# Mutating a minibinder against a Xanthomonadaceae PDZ domain-containing protein

The target is a PDZ domain-containing protein from Xanthomonadaceae.

Target sequence: MKDLLKSLLFLAFLATSMSAAAGKGHLGFTVHYTLKRSAFDAKLDRVVVTEVRENSPAKRAGLLPGDVIELLNGSIVAGASARKLDKDMGAVQAGDTVKMTVLRSGKKVAISMVAGET

Starting binder sequence: DEELEKLAEGYPVEELVENFAWYVKQMKNSKSFSASPEGVEGALRAFKAAKHRYKDFSPEQRKRIKKYAKMFEKIMGKDYGFDDQ

This is the structural model for those sequences.
């Protein structure tokens, strides 16, 4: 009814959108994530792709808005530390491969993208 | 909350400091996170957990947590009495 709880839009999985930071990678997607209602640590509940930029590694890899990220570089996303995943994604460099398994319309889809230069 | 304090006792001290710092960084970098009940509630719980274990922190960890506590209070516009240890 008045459920607007999906309003948290974070760019945690964009290493740096238009940043020119040396060595930093670019993937070209944004996500909405939710956190488990935990005592104090930020543990991920669900991560959903919200936007995929044209002419980006994410677009070329076939990532789509609405994809739910289940695995990221072999690690399960649900229940994972948001802080650790944020740190890991921030360490992605141009030329790095980022692999994920997403859930799309009830089916698992393997995604592999190579981070681009910003 | 006694349940929160008990959970905090089981965590490595460094993780409590860095978990709180992470919340504050998100709040500083995102107005939507700062306005969200989930983000604010999580940050407040992380703050309380860190405060509960404060005397177990090293001097360096205490300096770090005070920095983020001050930032948190500024963002929230409220004094939470962190220095009352």
């Amino acid at each position: 009814m008045k459920d607007l709880l999906k309003s948290l839009l974070f760019l945690a999985f964009l290493a740096t959108s238009m940043s020119a930071a040396a060595g930093k990678g670019h993937l070209g997607f944004t996500v909405h994530y939710t956190l488990k209602r935990s005592a104090f640590d930020a543990k991920l509940d669900r991560v959903v792709v919200t936007e995929v930029r044209e002419n980006s590694p994410a677009k070329r890899a076939g990532l789509l808005p609405g994809d739910v990220i289940e695995l990221l570089n072999g690690s399960i996303v649900a229940g994972a530390s948001a802080r650790k995943l944020d740190k890991d994604m921030g360490a992605v460099q141009a030329g790095d491969t980022v692999k994920m398994t997403v859930l799309r319309s009830g089916k698992k889809v393997a995604i592999s993208m190579v981070a681009g230069e910003t | 909350d006694e349940e929160l304090e008990k959970l905090a006792e089981g965590y490595p001290v460094e993780e409590l400091v860095e978990n709180f710092a992470w919340y504050v960084k998100q709040m500083k970098n995102s107005k939507s996170f700062s306005a969200s009940p989930e983000g604010v509630e999580g940050a407040l719980r992380a703050f309380k957990a860190a405060k509960h274990r404060y005397k177990d922190f090293s001097p360096e960890q205490r300096k770090r947590i005070k920095k983020y506590a001050k930032m948190f209070e500024k963002i929230m516009g409220k004094d939470y009495g962190f220095d009352d240890q």

All structures and effects on binding here are predictions, presumably reasonable guesses but not measurements.

## Trial 1

The binder mutations E38->Y and A46->Y, both in helix 4, have a negative predicted effect. In the starting design, which remains the parent, E38 only grazes target L5 and A46 only grazes target F40. The variant cannot be placed reliably, perhaps because one or both tyrosines lack room.

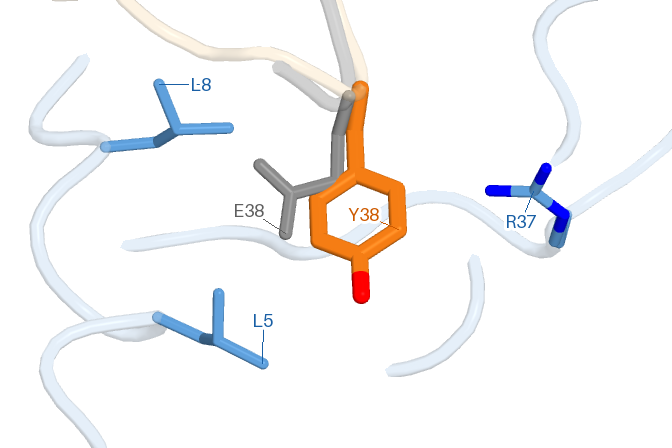
E38->Y with target L5, L8 and R37, showing the old side chain in gray, the new one in orange and target residues in blue. Dashes in these pictures mark polar contacts in a single prediction; the discussion ignores those that don't recur across predictions.

## Trial 2

With L16->V and W22->M in helix 2, the modelled interaction gets much weaker. The parent's L16 rests against target F40, while its W22 contacts target A42, A82 and R83 and hydrogen-bonds to D86. No dependable complex emerges, suggesting that smaller hydrophobic side chains cannot fill at least one of these spaces.

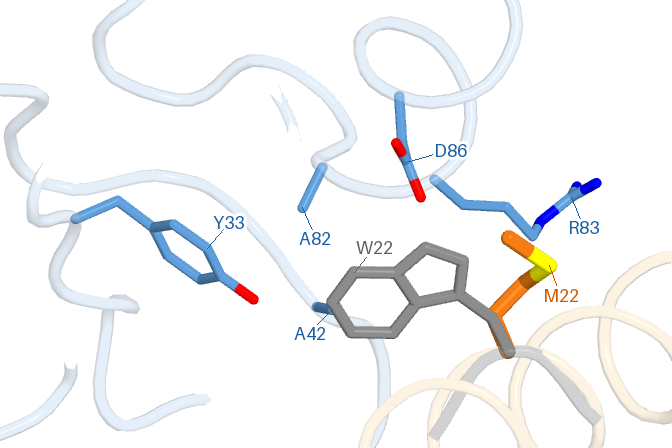
W22->M with target Y33, A42, A82, R83 and D86.

## Trial 3

L4->F in helix 1 leaves the modelled interaction about the same. Leucine touches target A39 and F40, whereas phenylalanine touches only F40. The larger side chain finds no new partner, and the parent keeps L4.

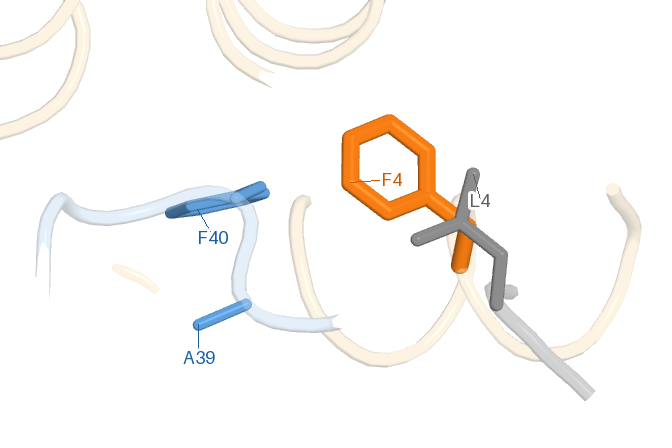
L4->F with target A39 and F40.

## Trial 4

Pairing L7->F in helix 1 with S32->L in helix 3 has a roughly neutral predicted effect. The new F7 settles against target F40 and the new L32 reaches target L11, but binder L4 and R45 lose their contacts with F40. Gains and losses may cancel, and neither mutation is kept.

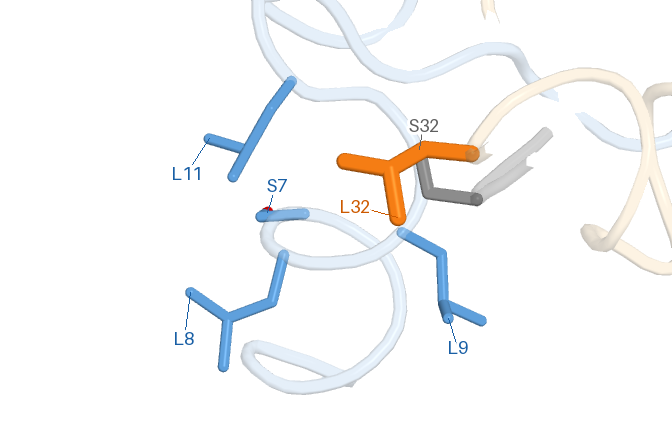
S32->L with target S7, L8, L9 and L11.

## Trial 5

Y11->W, in the loop after helix 1, and A46->V, in helix 4, make the modelled interaction stronger. Tryptophan stays against target F40 but gives up tyrosine's hydrogen bond to target D41. Valine presses on F40, which alanine hardly reaches.

Binder L7 and A8 also close around F40 as R45 lets go of it, and binder N19 gains a hydrogen bond to target R83. A snugger hydrophobic pocket may explain the gain, though neither mutation can be credited alone. This variant becomes the parent.

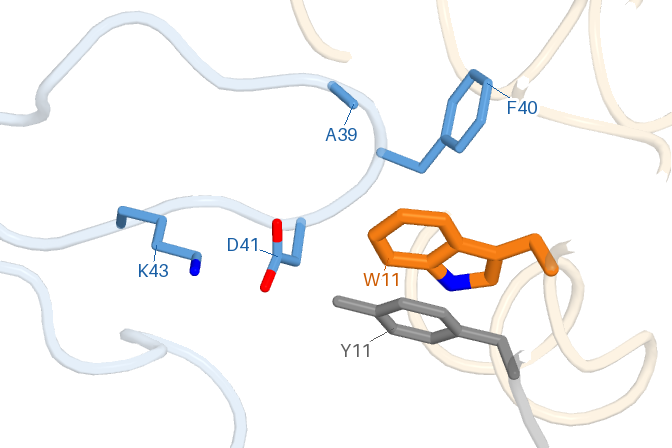
Y11->W with target A39, F40, D41 and K43.

## Trial 6

For L16->F in helix 2 and E41->N in helix 4, the predicted effect is strongly negative. The variant has no convincing placement, and the parent stays. Phenylalanine may crowd target F40 where leucine fits, and neutral asparagine cannot reproduce binder E41's salt bridge with target R37.

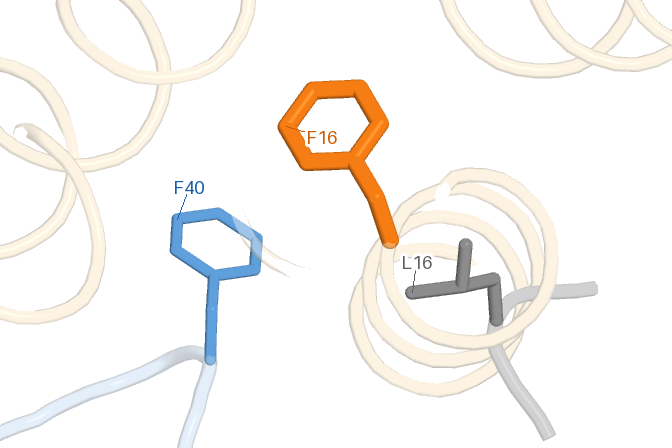
L16->F with target F40.

## Trial 7

Combining L7->I in helix 1 with N19->K in helix 2 makes the modelled interaction far weaker. Both parent residues touch target F40, and N19 also hydrogen-bonds to that residue's backbone and to target R83. The new contacts are uncertain, but a long, positive lysine seems a poor substitute for a short amide beside an arginine.

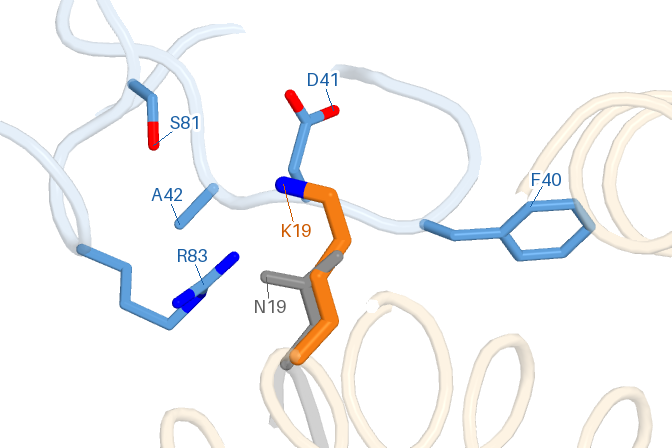
N19->K with target F40, D41, A42 and R83.

## Trial 8

The loop reversion W11->Y, together with V46->Y in helix 4, has a large negative predicted effect. Both positions border target F40 in the parent, and the variant finds no reliable fit. Since the starting design accommodates Y11, and trial 1 also introduces Y46, excess bulk at position 46 is the likelier cause.

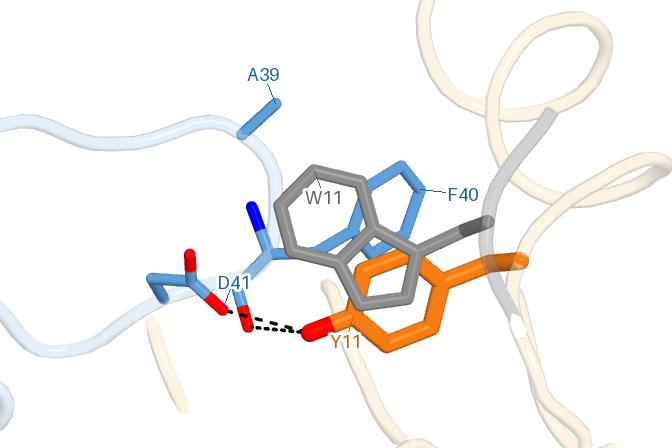
W11->Y with target A39, F40 and D41.

## Trial 9

W22->M in helix 2, now with A35->L in helix 3, leaves the modelled interaction much weaker and the binder's placement uncertain. Binder A35 has no consistent partner, whereas W22 spans target A42, A82, R83 and D86. As in trial 2, losing the broad indole ring is a plausible cause, although neither trial isolates it.

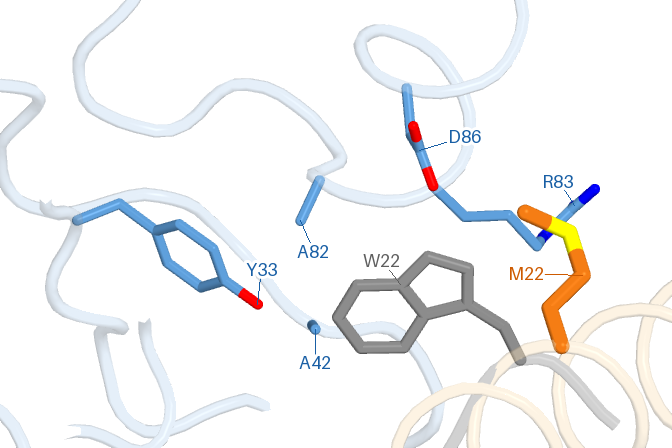
W22->M with target A42, A82, R83 and D86.

## Trial 10

When P37->T and E38->R enter helix 4 together, the predicted effect is sharply negative. The parent's P37 lies against target F10, and its E38 brushes target L35 and R37. The variant's geometry is unresolved, but removing proline may alter the start of the helix, and arginine may repel target R37.

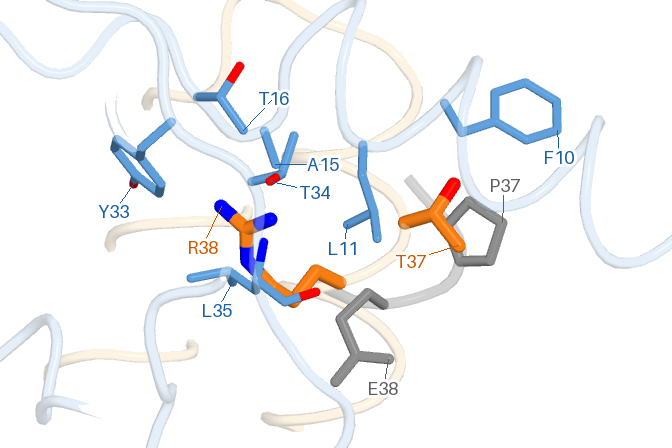
P37->T and E38->R with target F10, L11, Y33, T34 and L35.

## Trial 11

On its own, W22->D in helix 2 makes the modelled interaction far weaker, leaving no trustworthy arrangement of the two chains. Here the loss belongs to one position. Small, charged aspartate probably cannot cover target A42, A82 and R83, and it replaces a hydrogen-bond donor with a like charge near target D86.

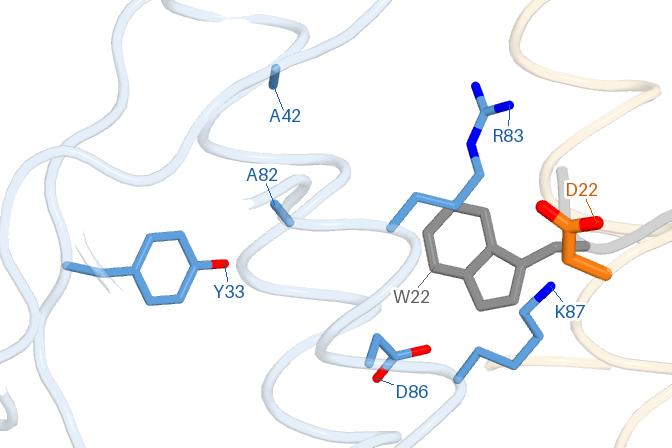
W22->D with target A42, A82, R83, D86 and K87.

## Trial 12

The predicted effect of N19->Y in helix 2 and S36->I, in the loop before helix 4, is strongly negative. Binder S36 touches target F10 in this parent, but the variant's contacts cannot be read with confidence. Tyrosine probably cannot match N19's hydrogen bonds to target F40 and R83, though isoleucine may also contribute.

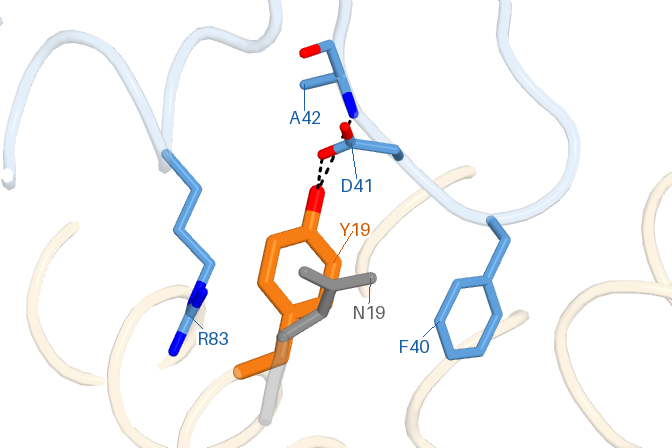
N19->Y with target F40, D41, A42 and R83.

## Trial 13

With the loop reversion W11->Y and A49->G in helix 4, the modelled interaction gets stronger than that of the parent from trial 5. Tyrosine maintains contact with target F40, glycine largely gives up alanine's contact with it, and binder R45 now leans on target A39.

These contacts do not clearly explain the gain, although glycine might leave F40 more room. The variant becomes the parent, carrying V46 and G49 with the original Y11.

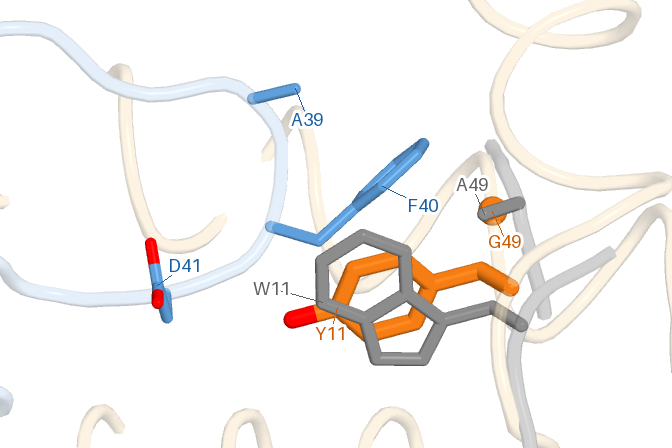
W11->Y and A49->G with target A39, F40 and D41.

## Trial 14

L4->V in helix 1 and Y11->K in the following loop make the modelled interaction much weaker. Both new side chains still touch target F40, but the binder shifts and its N19 loses the hydrogen bond to F40's backbone. Merely touching the ring seems insufficient, as the pocket's shape may also keep polar partners aligned.

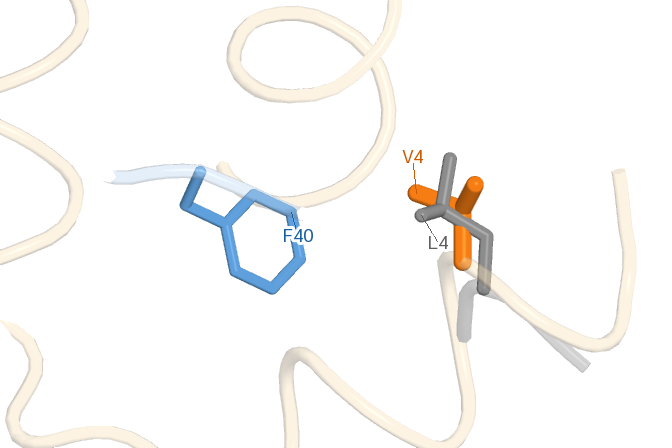
L4->V with target F40.

## Trial 15

The single loop mutation S36->Y has a positive predicted effect. Serine has no lasting contact in the current parent, whereas tyrosine lies against target L14 and L35 and hydrogen-bonds to L35's backbone. Binder E38 also gains contact with target R37.

Tyrosine seems suited to this patch because its ring can cover leucines while its hydroxyl can pair with exposed backbone. The variant becomes the parent.

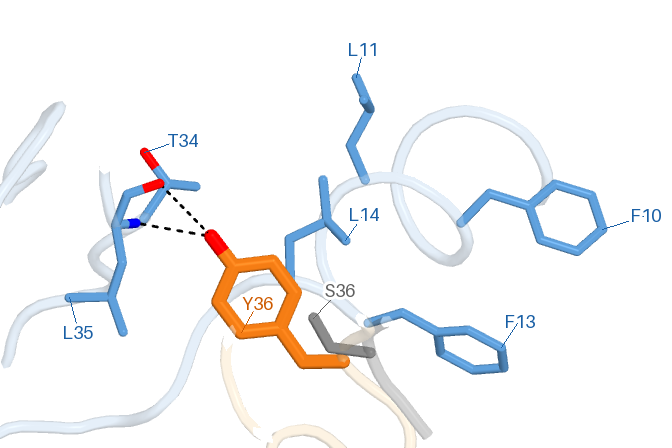
S36->Y with target F10, L14, T34 and L35.

## Trial 16

After N19->L in helix 2 and V46->I in helix 4, the modelled interaction is far weaker, with no well-defined complex. Leucine is close to asparagine in size, but its side chain cannot hydrogen-bond to target F40 or R83. That loss would fit trials 7 and 12, although isoleucine may also overfill the space beside F40.

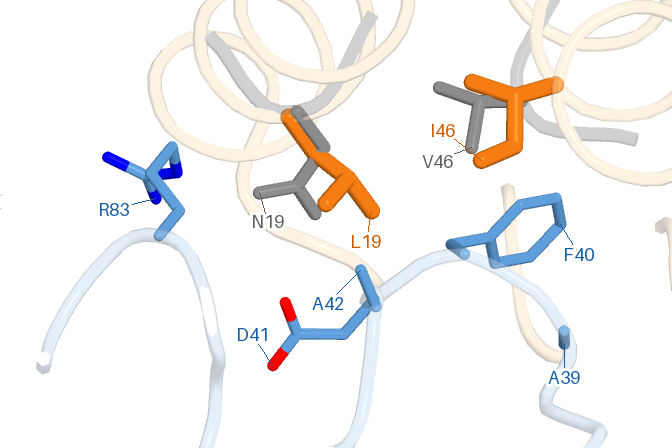
N19->L and V46->I with target A39, F40, D41, A42 and R83.

## Trial 17

The loop mutation S30->A and E38->K in helix 4 have a large negative predicted effect, so the parent stays. Position 30 has no regular partner before or after, while lysine loses glutamate's contacts with target L35, K36 and R37.

The binder moves, its F33 and Y36 come away from target L35, and Y36's hydrogen bond breaks. As in trial 10, a positive charge near target R37 may be responsible.

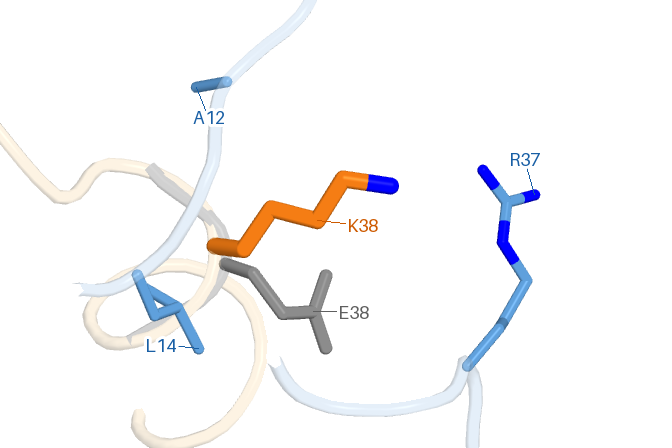
E38->K with target A12, L14 and R37.

## What this target wants from a binder

The best design is the one from trial 15, carrying S36->Y, A46->V and A49->G. Its modelled interaction is far stronger than the starting design's, and its interface is predicted with confidence.

Final binder sequence: DEELEKLAEGYPVEELVENFAWYVKQMKNSKSFSAYPEGVEGALRVFKGAKHRYKDFSPEQRKRIKKYAKMFEKIMGKDYGFDDQ

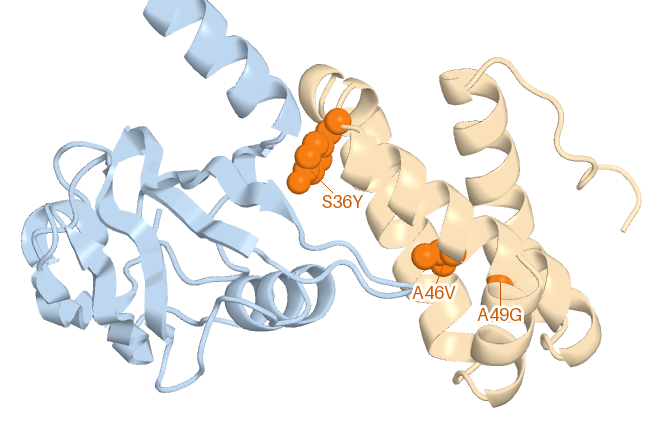
The final complex, with the target pale blue, the binder pale orange and side chains that differ from the start as orange spheres.

The predictions favor a fitted hydrophobic pocket around target F40, lined by binder L4, L7, A8, Y11, L16 and V46, with a small G49 alongside. Position 11 accepts tyrosine or tryptophan, while phenylalanine at 4 or 7 brings no evident gain.

Beside the pocket, they favor a short amide at binder position 19, linking target F40's backbone and R83, and a broad tryptophan at 22, covering target Y33, A42, A82 and R83. Binder Y36 extends the interface to target L14 and L35. Acidic side chains suit the target's arginines: binder E15 pairs with R83, and binder E41 pairs with R37, with E38 close by.

The predictions most directly disfavor aspartate at binder position 22. Paired mutations also argue, less conclusively, against methionine there, replacing N19, reshaping L16, going larger than valine at 46, and placing a positive charge at 11 or 38.